The target is a WYL domain-containing protein from Bacillus, and the sequence used here may represent a single domain of it. The site lies mostly on its strands, with part of a helix and neighboring loops, and mixes aromatic and charged side chains.

Target sequence: MDFLLRRSMKENMPVEIIYDKGNEFSKRMINVFEIEQDHVKAFCYTRNQMRTFRTERILAVAPVQIVKNYSLNA

The binder is an antibody Fv with this starting sequence: VH: EVQLVQSGAEVKKPGSSVKVSCKASGGTFSESEISWVRQAPGQGLEWMGGIFPSSGVTNYAQKFQGRVTITADESTSTAYMELSSLRSEDTAVYYCARLDLSPGSKSFNSWGQGTLVTVSS VL: NFMLTQPHSVSESPGKTVTISCTRSSGNIENKAVYWYQQRPGSAPTTVIYRDSNRPSGVPDRFSGSIDSSSNSASLTISGLKTEDEADYYCQSLDISLNNWVFGGGTKLTVL

Predicted starting complex, target first:
């Protein structure tokens, strides 16, 4: 988990997380800017804003296969 | 490649307000953060605040809380910074900077050309 | 609530290597994304390093960034110095508690 979050921060790699909101689980695509023992600060693409995620509520982390529906030139 | 073009220089009296614009072109406006940074003559860079245009969420440096208002208009790809109750120490060059946050982006700031605001009595 | 401390000035001869430090006063710098900006006189800043060690397109590979966890500092290293590298250099990091970007005080690089 921590390895992928650090790769996101250092290598500009988006990741997907499963986050426990308390009343439901949600899948979030994030771009990590800061990692502390108790929280992660990242841009959340679902909310289009910077969010603070409590580390204990991050249930899973996975790499994202970026889907770019024919909008990329390369 | 995003280009940021700011409004022209302004001369203001103490106690007035100034509103500086920053128009973005050549990239997505909604998947970004627009920050405002100022630089007084001979001084370093000072972050004032920023906005996420698609959500309208703003953050302000504590020093400027209550005097600065940052807004964005997605339809014109333009951000605005308004600074009120101007003092002579507010004389500075004001920059906008855009952080590209679209998926797969390099996530680095592009800078506007700067706007000189002179506050004199 | 932290500060980024840079030397006020550095100088070195053309062709040599210079390193500019950026020391974080509290919190672990290795846990934050760090950026470096170049500002030539009369010009807007430009990004030379993003997310610790990455270069934007068009930035020469003689510019490099690194993190030293033991000194809680970031470094910008410029090898093969050219007179065009004479500029002010700023580091930047994020303040998590205020969602706030913090700049170092800046370093004037003189190429003699």

Numbering is sequential along each chain rather than by an antibody scheme. Binder residues are marked heavy or light, and unmarked residues belong to the target. All structures are modeled, and every verdict on binding is a prediction from the scored interface, not a measurement. Each round modifies the baseline, the best design up to that point.

Round 1 tests heavy S55Y in CDR-H2, where the serine hydrogen-bonds to the backbone of N48. The variant is predicted to bind worse. It yields no reliable pose, so crowding by the much larger ring is only a possible explanation.

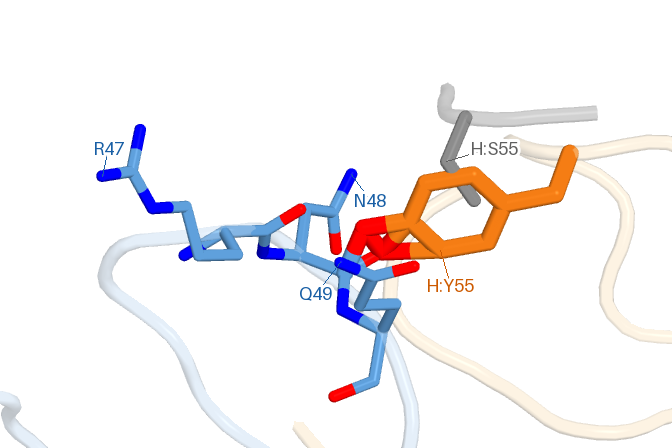
Heavy S55Y beside target R47, N48 and Q49, with the old side chain in gray, the new one in orange and target residues in blue. Only one of the repeated predictions is pictured each time, with dashes for its possible hydrogen bonds; the discussion ignores those that don't recur across predictions.

Round 2 combines light R51N/N99K. The CDR-L2 arginine hydrogen-bonds to N12, N31 and the backbones of S8, M9 and V32, and lies against N12 and F33. The CDR-L3 asparagine hydrogen-bonds to K41. The pair underperforms in silico and cannot be placed with confidence. A short asparagine probably cannot span the arginine's network, and a lysine near K41 may be repelled, but the effects are not separated.

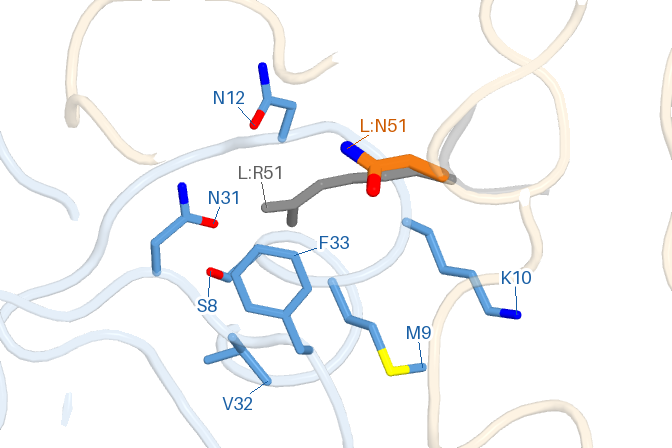
Light R51N overlaid on the baseline pose, with target S8, M9, K10, N12, N31, V32 and F33.

Round 3 introduces light I96S in CDR-L3, replacing an isoleucine that rests against E34, H39 and K41. The variant outperforms the start in silico by a wide margin and becomes the baseline. The serine hydrogen-bonds to E34, stays against K41 and bonds to it through the binder backbone. Elsewhere, heavy S55 gains packing with N48. A small hydroxyl side chain likely suits this charged patch better than a branched hydrocarbon.

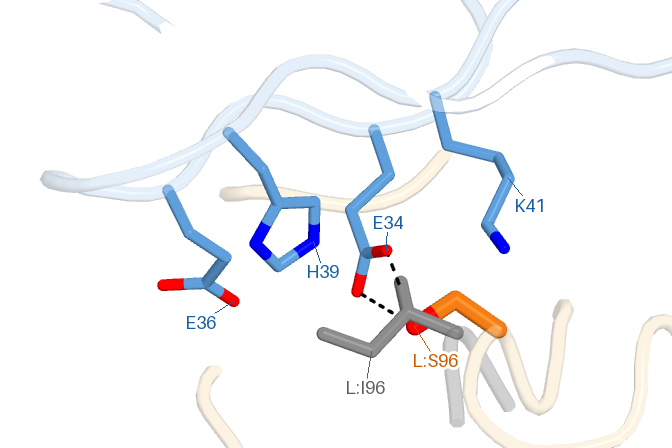
Light I96S with target E34, E36, H39 and K41.

In round 4, heavy S55N replaces the serine that now both contacts N48 and bonds to its backbone. The substitution is predicted to weaken binding. Asparagine hydrogen-bonds to the backbones of R47 and N48 but loses the packing. Together with the tyrosine result, this suggests that a compact fit matters more here than extra polar contact.

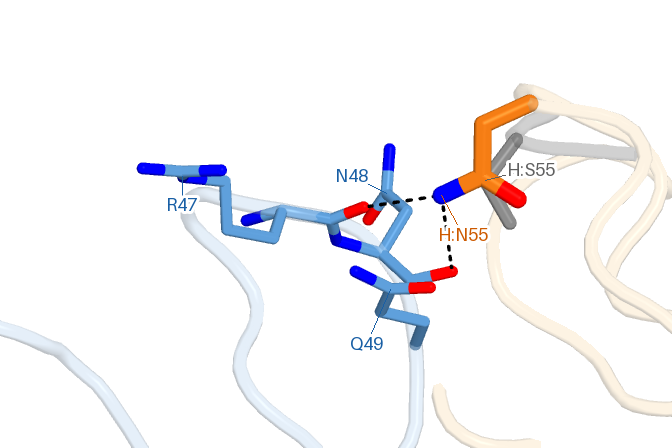
Heavy S55N with target R47, N48 and Q49.

Round 5 makes light S96R, exchanging the serine that engages E34 and K41. The result is far inferior by the score, with no dependable pose. Arginine could in principle pair with E34, but its bulk and its charge near K41 may prevent a fit. Serine, the smallest residue tried here, stays.

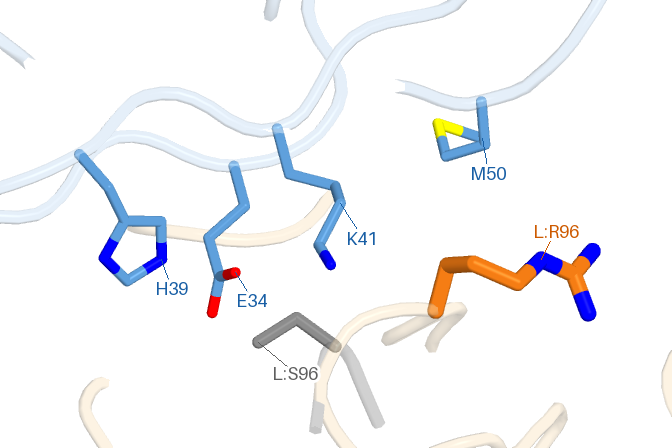
Light S96R overlaid on the baseline pose, with target E34, H39, K41 and M50.

Round 6 examines light K32Y in CDR-L1, where the lysine lies along E34 and forms salt bridges with E34 and E36. This substitution is predicted to destabilize the complex. Tyrosine keeps the E34 packing and hydrogen-bonds to E36, but a neutral side chain apparently cannot make up for the lost charge pairing.

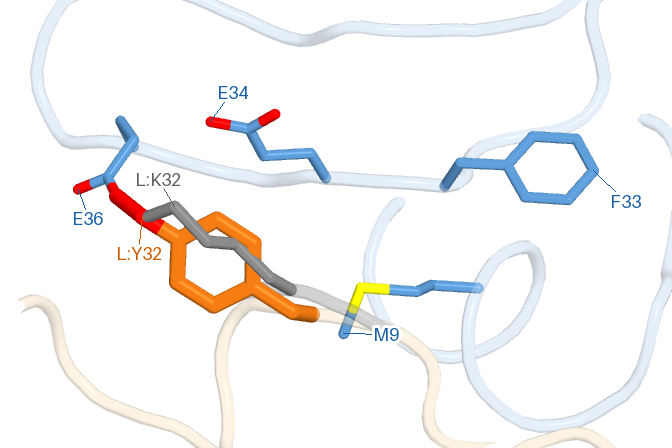
Light K32Y with target M9, F33, E34 and E36.

Round 7 replaces the same salt-bridging lysine through light K32R. Predicted binding is essentially unchanged, and the baseline keeps lysine. Arginine preserves the packing and the salt bridges with E34 and E36. Elsewhere, the backbone of light E30 gains a hydrogen bond to R6, while that of heavy S105 loses its bond to N12. Either positive side chain appears to satisfy this acidic patch.

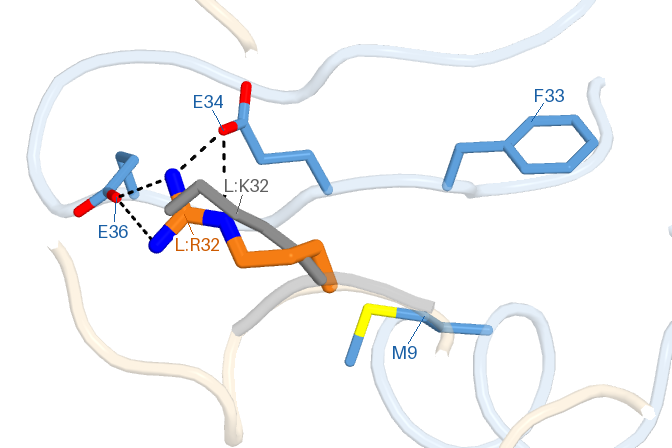
Light K32R with target M9, F33, E34 and E36.

Round 8 tests heavy L101W/light E30W. The CDR-H3 leucine sits against F33 and F43, with a backbone hydrogen bond to Y45, while the CDR-L1 glutamate only grazes R6, M9 and K10. The variant is predicted to bind much worse. Heavy W101 keeps the leucine's contacts and adds target N31 and M50, and light W30 rests on R6 and bonds through its backbone to R6 and K10. However, heavy S55 loses its hold on N48 and heavy V57 leaves Q49. The added bulk may displace CDR-H2, although neither tryptophan can be blamed individually.

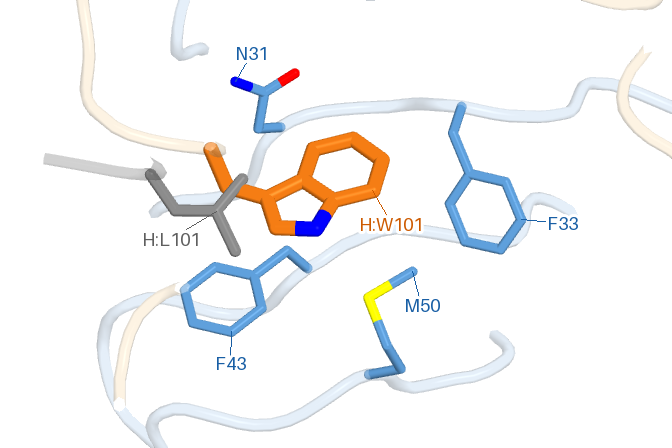
Heavy L101W with target N31, F33, F43 and M50.

Round 9 applies light K32S to the lysine paired with E34 and E36. It underperforms the baseline in silico. Serine retains only a hydrogen bond to E34. With both a large and a small neutral residue falling short and arginine holding level, positive charge is the likely requirement.

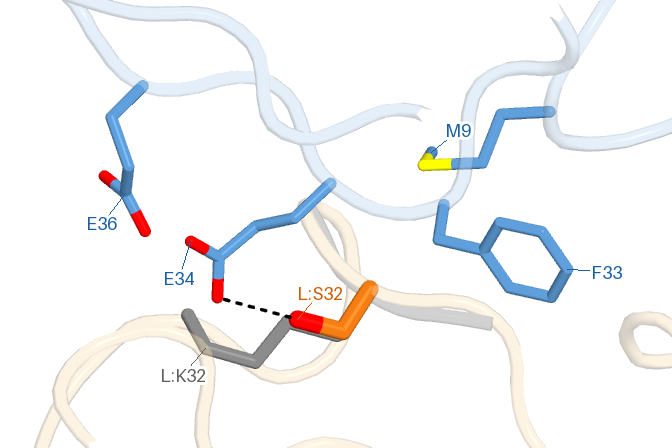
Light K32S with target M9, F33, E34 and E36.

Round 10 moves to the adjacent position with light N31S. The asparagine hydrogen-bonds to R6, contacts I35 and shares a backbone-to-backbone hydrogen bond with it. Weaker binding is predicted. Serine keeps the backbone pairing and bonds to E36, which seems not to compensate for losing the R6 bond and the I35 packing.

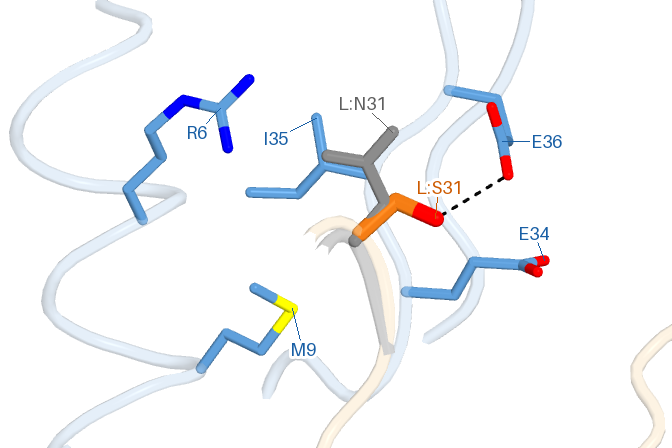
Light N31S with target R6, M9, E34, I35 and E36.

Round 11 combines heavy S55Y/light Y35R, changing the serine that engages N48 and a CDR-L1 tyrosine in marginal contact with F33. The combination is far inferior by the score and gives no trustworthy pose. Heavy S55Y was unfavorable alone, and the arginine may add to the cost, but the baseline differs from that of round 1 and no contacts are available to explain the deficit.

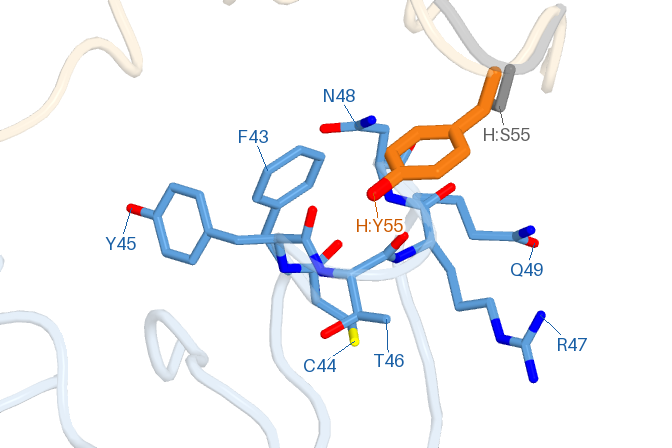
Heavy S55Y overlaid on the baseline pose, with target residues F43 through Q49.

In round 12, light N54A removes a CDR-L2 amide that hydrogen-bonds to the backbone of K10. The variant is predicted to bind worse. Alanine makes no persistent target contact, and heavy S55 also loses its packing with N48. The asparagine probably helps secure the light chain to the target helix.

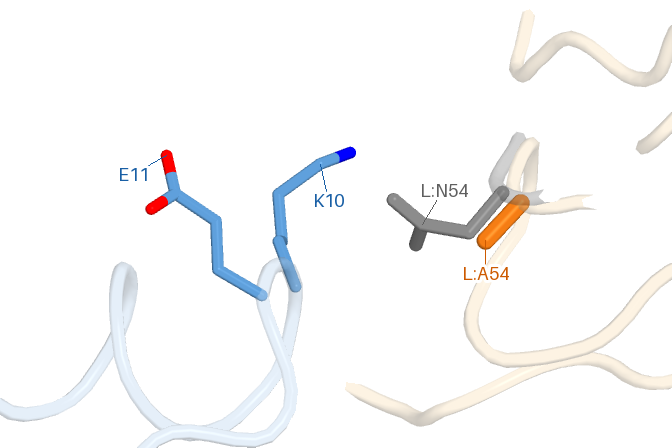
Light N54A with target K10 and E11.

Round 13 introduces heavy L99I/light L94P. The CDR-H3 leucine rests on F33, and the CDR-L3 leucine only brushes F33 and K41. Together the substitutions are predicted to destabilize the complex substantially. Heavy I99 has no lasting target contact, and light P94 remains at the fringe of F33. Isoleucine's branching near the backbone may spoil the packing, or proline may distort its loop; this round cannot distinguish the two.

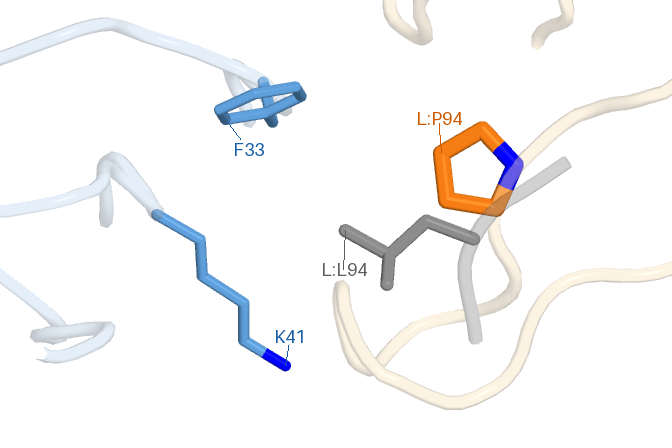
Light L94P with target F33 and K41.

Round 14 tests light N31I at the asparagine that bonds to R6 and pairs with the I35 backbone. It underperforms severely in silico, and its pose is uncertain. Isoleucine cannot form side-chain hydrogen bonds, and the milder penalty for serine suggests that this position needs polarity, preferably with asparagine's reach.

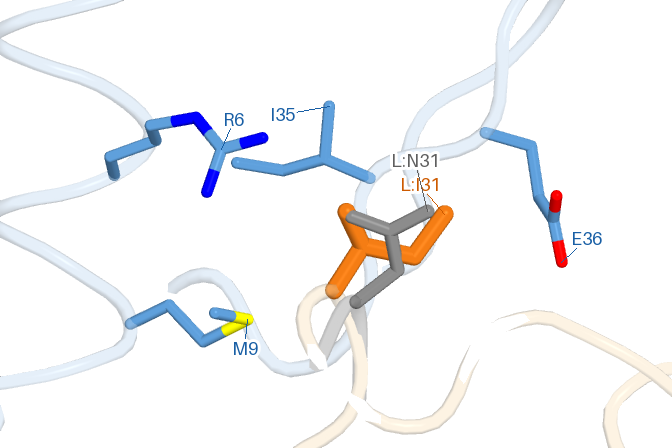
Light N31I with target R6, M9, I35 and E36.

Round 15 makes heavy S54G in CDR-H2, where the baseline serine touches and hydrogen-bonds to N48. The substitution is predicted to strengthen binding and joins light I96S in the baseline. Glycine has little contact with N48, but heavy E31 now meets Y45 and light N31 meets E36. The local contacts do not explain the gain, though glycine's small size and backbone freedom may let the binder settle differently.

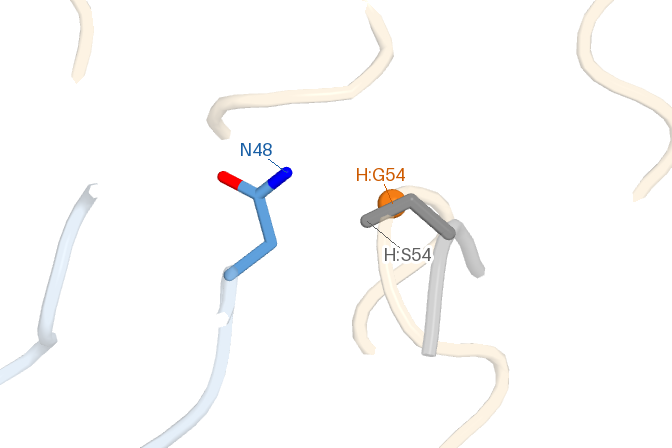
Heavy S54G with target N48.

Round 16 combines heavy E31I/S107G. The CDR-H1 glutamate lies against Y45, and the CDR-H3 serine contacts and hydrogen-bonds to N12. The pair is superior by the score, and both substitutions are carried forward. Isoleucine packs against F43 as well as Y45, while glycine only skims N12. A hydrophobic side chain plausibly suits this aromatic surface better than a carboxylate, but neither substitution is tested alone.

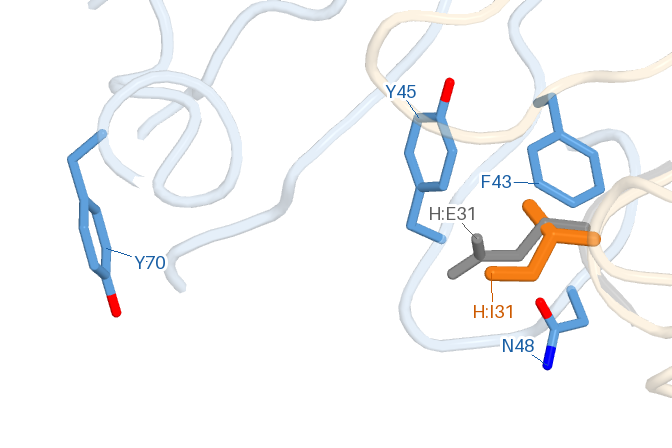
Heavy E31I with target F43, Y45, N48 and Y70.

The best design overall carries heavy E31I/S54G/S107G and light I96S. It is predicted to bind far better than the start, and its interface is modeled with confidence.

Final sequence: VH: EVQLVQSGAEVKKPGSSVKVSCKASGGTFSISEISWVRQAPGQGLEWMGGIFPGSGVTNYAQKFQGRVTITADESTSTAYMELSSLRSEDTAVYYCARLDLSPGSKGFNSWGQGTLVTVSS VL: NFMLTQPHSVSESPGKTVTISCTRSSGNIENKAVYWYQQRPGSAPTTVIYRDSNRPSGVPDRFSGSIDSSSNSASLTISGLKTEDEADYYCQSLDSSLNNWVFGGGTKLTVL

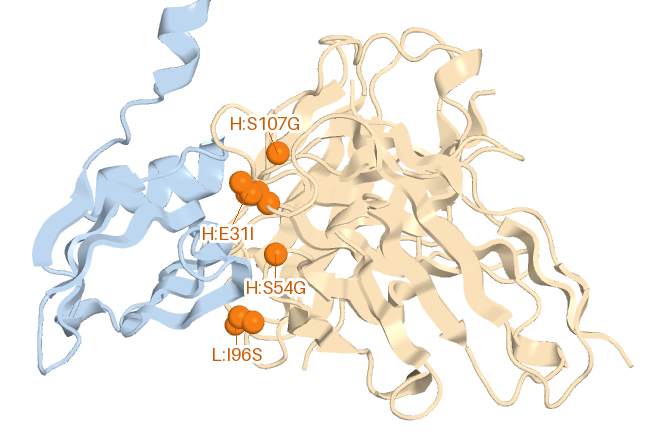
The whole final complex, with the target in pale blue, the binder in pale orange and side chains that differ from the start as orange spheres.

Against this target, the predictions favor hydrophobic cover for F33, F43 and Y45, supplied by heavy I31, F52, L99, L101 and P103 and by light W101. Around that surface they favor closely matched polar residues: lysine or arginine at light 32 for E34 and E36, asparagine at light 31 for R6 and I35, and a small serine at light 96 between E34 and K41. Light R51 bonds to both helix and strand, while light D52 and light N54 hold K10. Beside N48, small residues fare best, with glycine at heavy 54 and serine at heavy 55.

The predictions disfavor neutralizing light 32, enlarging heavy 55 or light 96, and removing the amides at light 31 or light 54. Replacing light R51 or heavy L99, adding tryptophans and placing proline in CDR-L3 also look risky, on the evidence of paired substitutions only. Extra contacts at one position appear to help only when the rest of the modeled interface stays in place.